# Editing a minibinder for an archaeal winged-helix protein

Our target is an ArnR1-like winged helix-turn-helix domain-containing protein from a Candidatus Bathyarchaeota archaeon, possibly just one domain of it. The site is mostly helical and mixes nonpolar and charged side chains.

Here is the target: MVLSRRRSRLELVLGVLRAVRDGVDRPTRVMYAVNLSWRPTQGILGGLVERGLLERFMVEGGKRSRVKYGLTEKGLGVLRYFEGAEALLDTELPTQN

And here is our starting binder, 77 residues long: MSEMARILVRGIRSGGEEDPDVDPEELFRRAEAGESRELFAAMAAFLAIVLEEEPDLSPSLRRFLREILRLARRRLQ

Folding the sequences together gives this model.
Amino acid sequence: MVLSRRRSRLELVLGVLRAVRDGVDRPTRVMYAVNLSWRPTQGILGGLVERGLLERFMVEGGKRSRVKYGLTEKGLGVLRYFEGAEALLDTELPTQN
Amino acid sequence: MSEMARILVRGIRSGGEEDPDVDPEELFRRAEAGESRELFAAMAAFLAIVLEEEPDLSPSLRRFLREILRLARRRLQ
């Protein structure tokens, strides 16, 4: 029995980038989208902003400010490259044999 | 997308268990012939993130990825 491979930190980071590309722009929603707890999610989001892959901004909505995240061009580039490479691997290797 | 993309992502997914057994300079040279400049720029951004976010890469894989990143950055200047 090969143990289920836990998600690497890279896979978690890419998962966050995917969620934000798909319109999941609030940190609590990102947390649920990538199935993480709050502190790891905040760490990933902050690190991605620091490295220029995400941008963080405030949007005044109703009674309270909200923090939201958007994908930068650099972040999109990272995601495009990874997904292109994944697609190549899927066509060349058996997926579940 | 090229043989380089497959090798890089496969190595990264394995955490270095299947280190590339190819000269990084030769692999990069072959990829240059088959990839657009835009894809190399995206690759460089991706590798920079991998090297920063994946502490568990084997030392040999990390060195290999650094070499590819250096070559890409030099070509993009």

Every structure and binding effect we discuss is computed, not observed. Each mutant is compared with the working design, the best we have so far.

## 1. Leucine 39 to phenylalanine

We begin in the binder's third helix, where Leu39 grazes the target's Tyr81. Changing it to phenylalanine is worth a look, because it is predicted to impair binding. The mutant has no reliable placement on the target. Perhaps the ring is too bulky here, but we have no contacts to check.

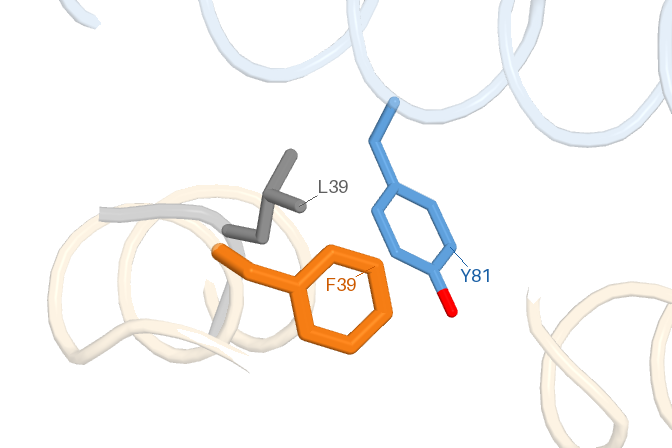
Leucine 39 to phenylalanine, laid onto the earlier pose beside target Tyr81, with the old side chain gray, the new one orange and target residues blue. The close-ups each come from a single predicted structure, whose polar contacts are dashed; the text follows the consensus of the predictions, so the two can differ.

## 2. Glutamate 3 to proline

Glu3, in the binder's first helix, makes no lasting contact with the target. With proline there, the binder is predicted to bind more loosely. Proline makes no lasting contact either, but others rearrange, and binder Arg13 loses its salt bridge to target Glu86. The effect seems indirect, and we keep the starting design.

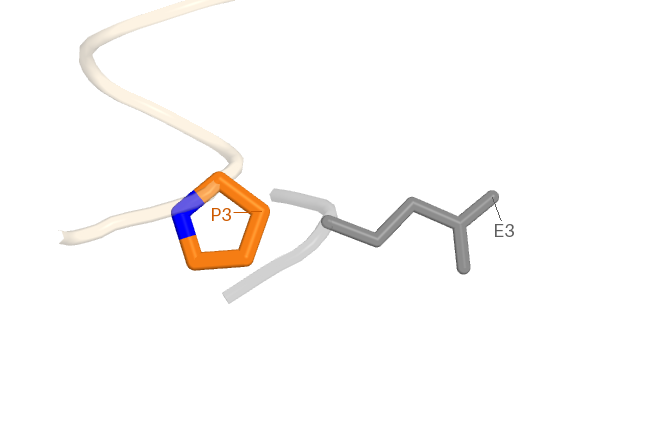
Glutamate 3 to proline, with no target residue near enough to draw.

## 3. Isoleucine 49 to leucine

Ile49, in the binder's third helix, rests on the target's Leu53 and Val78. Leucine is predicted to make this a better binder. It keeps Leu53 and trades Val78 for the target's Leu10, Val13 and Arg51. Branching farther from the backbone probably suits this largely nonpolar pocket. This becomes the working design.

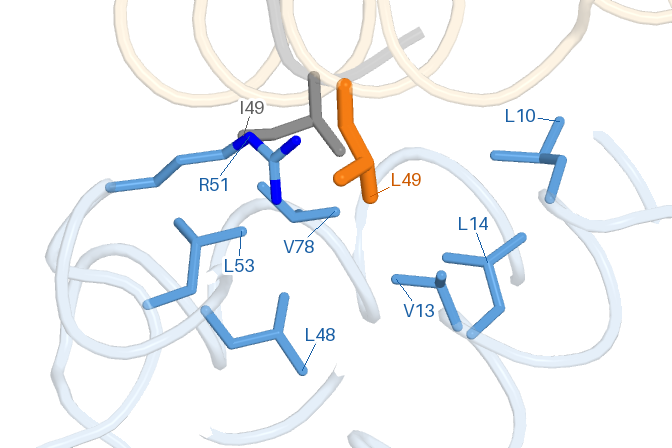
Isoleucine 49 to leucine, among target Leu10, Val13, Arg51, Leu53 and Val78.

## 4. Alanine 5 to tyrosine

Back in the binder's first helix, Ala5 sits against the target's Tyr81 and Ala85. After the edit to tyrosine, the modelled interface is plausibly far less stable. No dependable pose emerges, which suggests that a large ring cannot fit where a methyl group did.

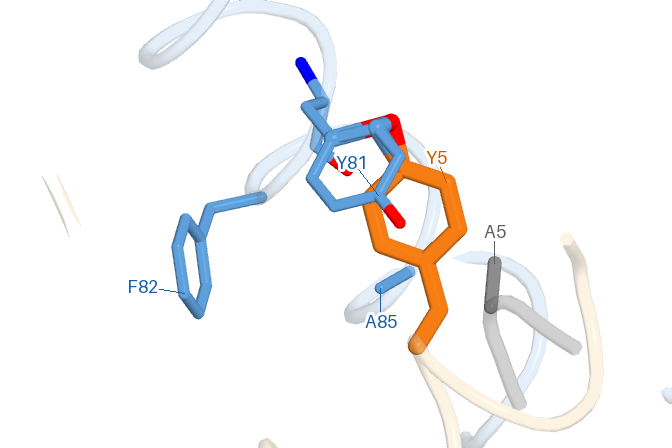
Alanine 5 to tyrosine, near target Tyr81, Phe82 and Ala85.

## 5. Arginine 6 to valine

Next door, binder Arg6 lies across the target's Leu88 and Leu89 and forms a salt bridge with Glu92. Valine here deserves a look, because it improves predicted binding. The salt bridge goes, while both leucine contacts stay. A compact nonpolar group may cover those leucines with less cost in lost flexibility. We carry Val6 forward alongside Leu49.

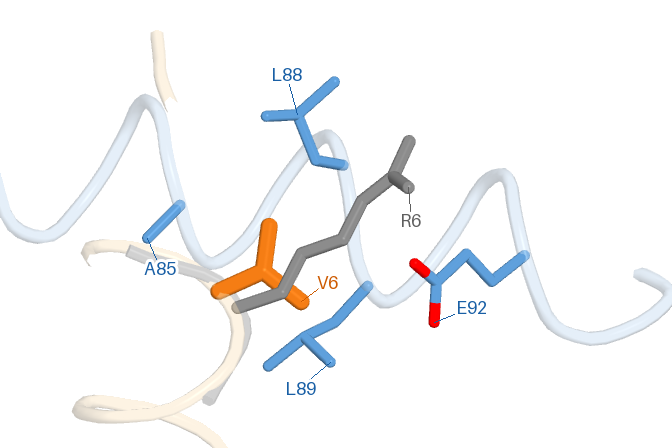
Arginine 6 to valine, beside target Leu88, Leu89 and Glu92.

## 6. Methionine 1 to proline

At the binder's tip, Met1 touches the target's Tyr81, Gly84 and Leu88. After this edit to proline, the binder is expected to hold on more loosely. Proline meets target Gly84 and Ala85, and binder Ser2 hydrogen-bonds to Tyr81. However, binder Val6 loses both target leucines, and that lost packing may outweigh the gains.

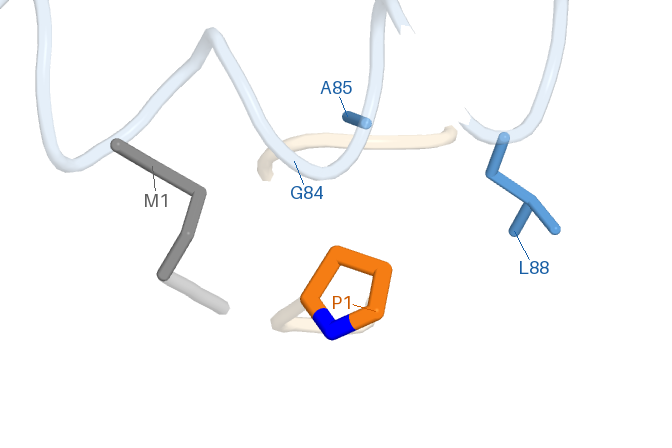
Methionine 1 to proline, with the old binder laid onto the new pose near target Gly84, Ala85 and Leu88.

## 7. Arginine 13 to asparagine

In the working design, first-helix Arg13 leans on the target's Leu89. Asparagine is predicted to leave us with a poorer binder. It hydrogen-bonds to target Ser8 and touches Glu11, but gives up Leu89. Arginine's length and positive charge probably suit this spot, with the target's Glu86 and Asp90 nearby.

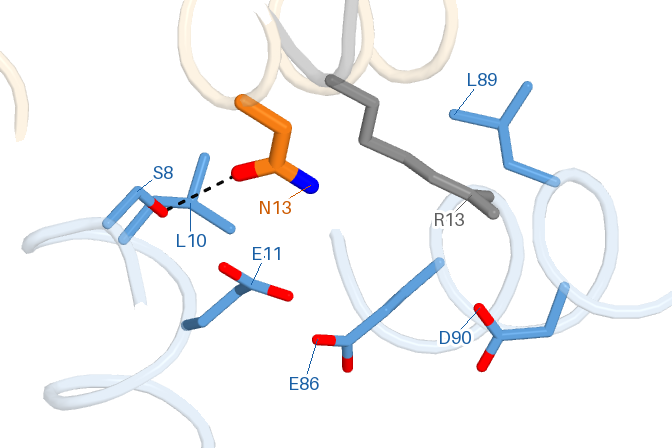
Arginine 13 to asparagine, near target Ser8, Glu11, Glu86, Leu89 and Asp90.

## 8. Alanine 5 to leucine

We return to binder Ala5, now resting on target Tyr81. With leucine there, the computed interface is plausibly much less stable. Leucine touches Tyr81 and Ala85, but binder Met1 loses target Gly84 and Leu88, and binder Leu49 loses target Leu53. Taken with the tyrosine mutant, this suggests that bulk here disturbs how the helices meet.

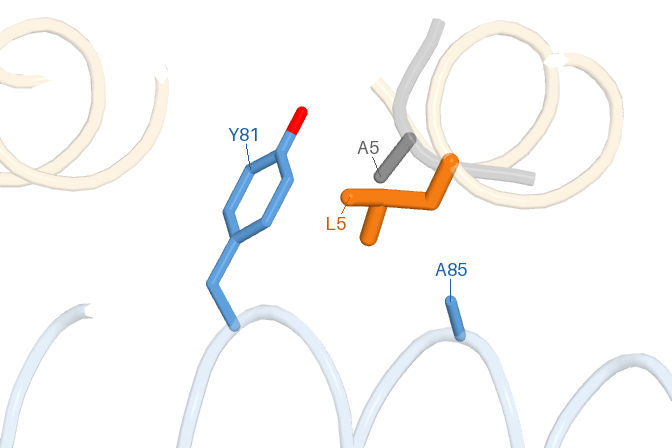
Alanine 5 to leucine, against target Tyr81 and Ala85.

## 9. Glutamate 54 to histidine

Glu54, in a binder loop, hydrogen-bonds to the target's Ser8 and touches Leu10. Histidine merits a look, because it hardly moves predicted binding. The Leu10 contact survives and the hydrogen bond does not, so that bond may contribute little. We keep glutamate.

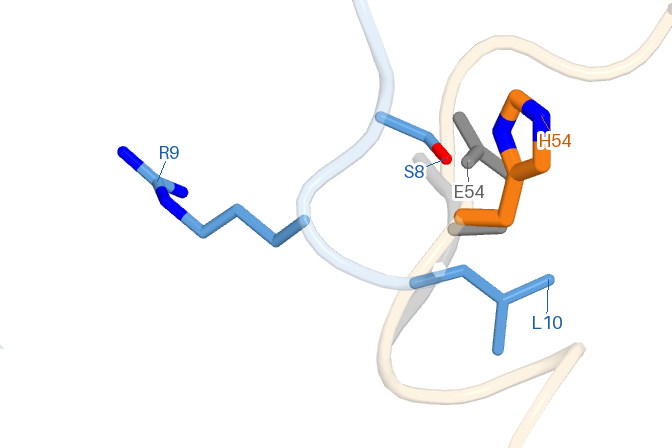
Glutamate 54 to histidine, beside target Ser8, Arg9 and Leu10.

## 10. Alanine 42 to proline

Ala42, in the binder's third helix, faces the target's Gly77. After the edit to proline, the binder is expected to bind much as before. Proline keeps that contact, although binder Leu39 leaves target Tyr81. Proline often strains a helix, but its compact ring seems tolerated here. The working design is unchanged.

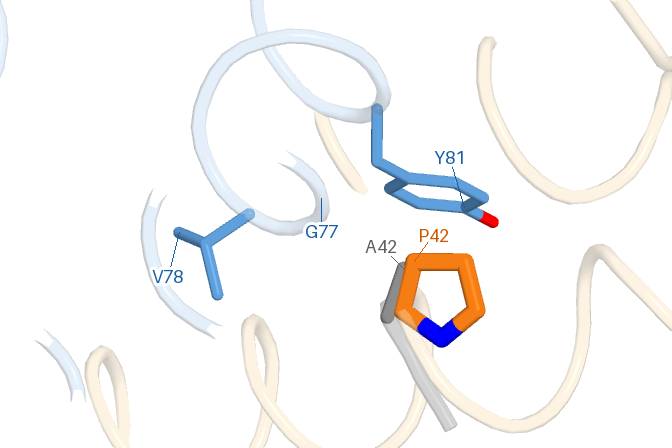
Alanine 42 to proline, near target Gly77, Val78 and Tyr81.

## 11. Valine 6 to arginine and phenylalanine 46 to tyrosine

Now we make two edits together. Binder Val6 covers the target's Leu88 and Leu89, while third-helix Phe46 nestles among Val78, Tyr81 and Phe82. Against the working design, the arginine and tyrosine pair is predicted to make a poorer binder. Tyrosine keeps all of phenylalanine's partners, while arginine retains only Leu89. A hydroxyl may be unwelcome in that nonpolar patch, but undoing the earlier valine edit could explain the loss by itself.

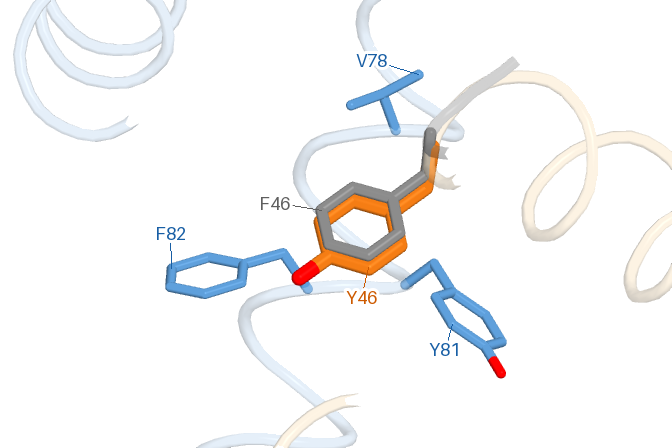
Phenylalanine 46 to tyrosine, among target Val78, Tyr81 and Phe82.

## 12. Leucine 49 to methionine

Binder Leu49 contacts the target's Leu10, Val13, Arg51 and Leu53. With methionine in its place, the modelled interface is plausibly far less stable. Methionine reaches target Leu48 but loses Leu10 and Leu53, and the whole pose shifts. All three residues tried here are nonpolar, so the preference for leucine probably comes down to shape.

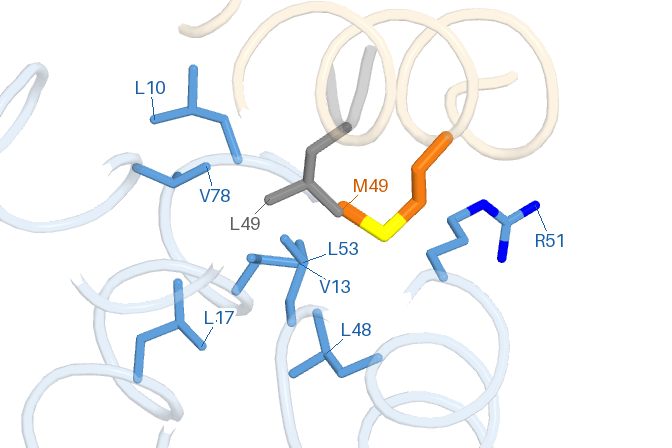
Leucine 49 to methionine, among target Leu10, Val13, Leu48, Arg51 and Leu53.

## 13. Methionine 1 to phenylalanine and glutamate 52 to tryptophan

Binder Met1 touches the target's Tyr81, Gly84 and Leu88, and third-helix Glu52 forms a salt bridge with target Arg51. Putting in phenylalanine and tryptophan, respectively, is worth a look, because it sharply impairs predicted binding. Phenylalanine finds no stable contact, and tryptophan touches Arg51 without pairing with its charge. Either loss could matter, and we cannot separate them.

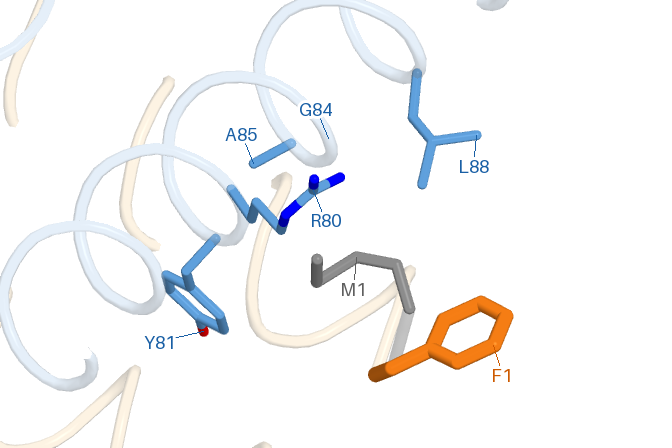
Methionine 1 to phenylalanine, near target Tyr81, Gly84 and Leu88.

## 14. Methionine 1 to proline and methionine 43 to glycine

Here both binder methionines touch the target's Tyr81, Met43 from the third helix, and Met1 also reaches Gly84 and Leu88. After these edits to proline and glycine, the binder is predicted to bind tighter. Pro1 keeps Gly84 and Leu88, while Gly43 only brushes Tyr81. Binder Ala42 gains target Tyr81, and binder Val6 gains Ala85.

Remember that proline alone fared worse. Removing the side chain at 43 may let the binder settle closer around Tyr81, though we have not seen glycine alone. Both edits enter the working design.

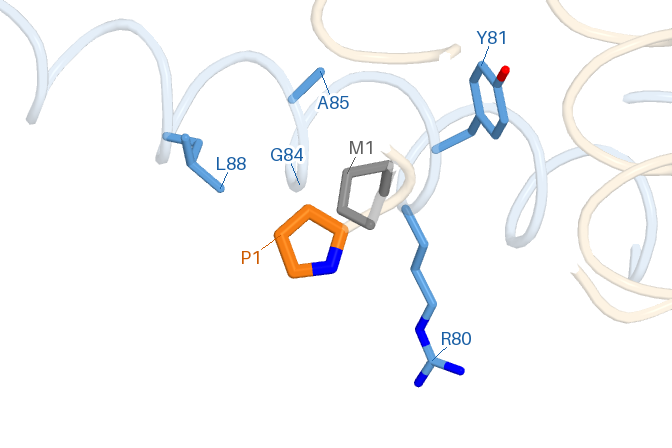
Methionine 1 to proline, beside target Tyr81, Gly84 and Leu88.

## 15. Glycine 11 to phenylalanine

Gly11, in the binder's first helix, has no regular partner on the target. Phenylalanine is predicted to leave the binder far poorer than the working design. The mutant cannot be placed with confidence. Target contacts do not explain this, though the ring might crowd the binder's own fold.

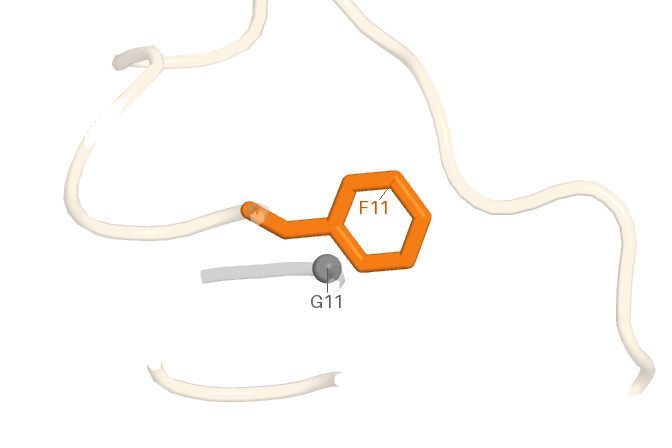
Glycine 11 to phenylalanine, with no target residue within drawing range.

## 16. Methionine 4 to leucine and alanine 72 to valine

Binder Met4, in the first helix, skims target Tyr81, and Ala72, in the fourth, has no consistent target contact. With leucine and valine in their places, the computed interface is plausibly as stable as before. Leucine still only skims Tyr81 and valine gains no partner, as we might expect for mild edits outside the main interface. We keep neither.

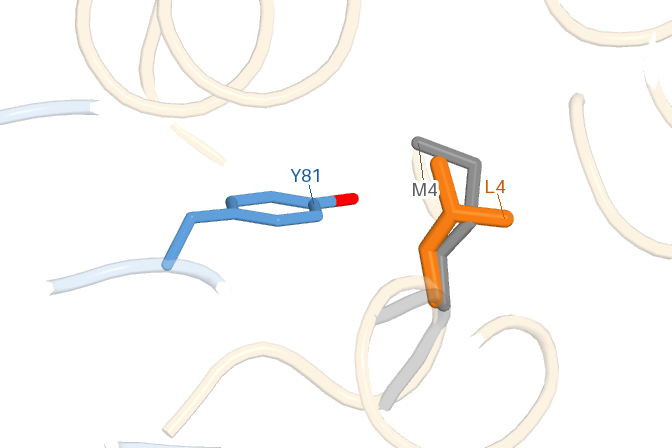
Methionine 4 to leucine, near target Tyr81.

## What this target wants

Our best design is mutant 14, which carries Pro1, Val6, Gly43 and Leu49. Its interface is confidently modelled, and it is predicted to bind far better than the starting design.

Here is its sequence: PSEMAVILVRGIRSGGEEDPDVDPEELFRRAEAGESRELFAAGAAFLALVLEEEPDLSPSLRRFLREILRLARRRLQ

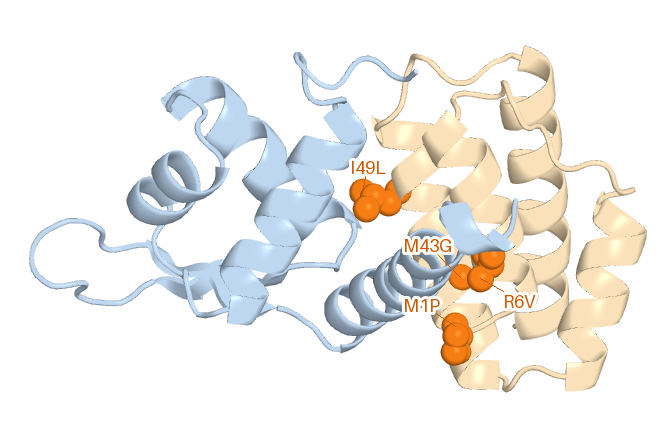
The final complex, with the target pale blue, the binder pale orange and side chains that differ from the start as orange spheres.

The predictions favor close nonpolar packing from the binder's first and third helices. They prefer leucine at 49, in the pocket of target Leu10, Val13 and Leu53, and compact valine at 6, over target Leu88 and Leu89. Binder Val9 and Phe46 cover the neighboring surface around target Phe82. Near target Tyr81, small residues suit the models: alanine at 5, and glycine at 43 paired with proline at 1.

Charges border this core. Binder Arg10 pairs with target Glu92, Arg13 with target Asp90, and Glu53 with target Arg9 and Arg51, although of these binder residues only Arg13 is tested.

The predictions argue against bulk at binder positions 5 and 11, phenylalanine at 39, methionine at 49, asparagine at 13, and proline at 3 or on its own at 1. Above all, they favor side chains that fit without dislodging their neighbors.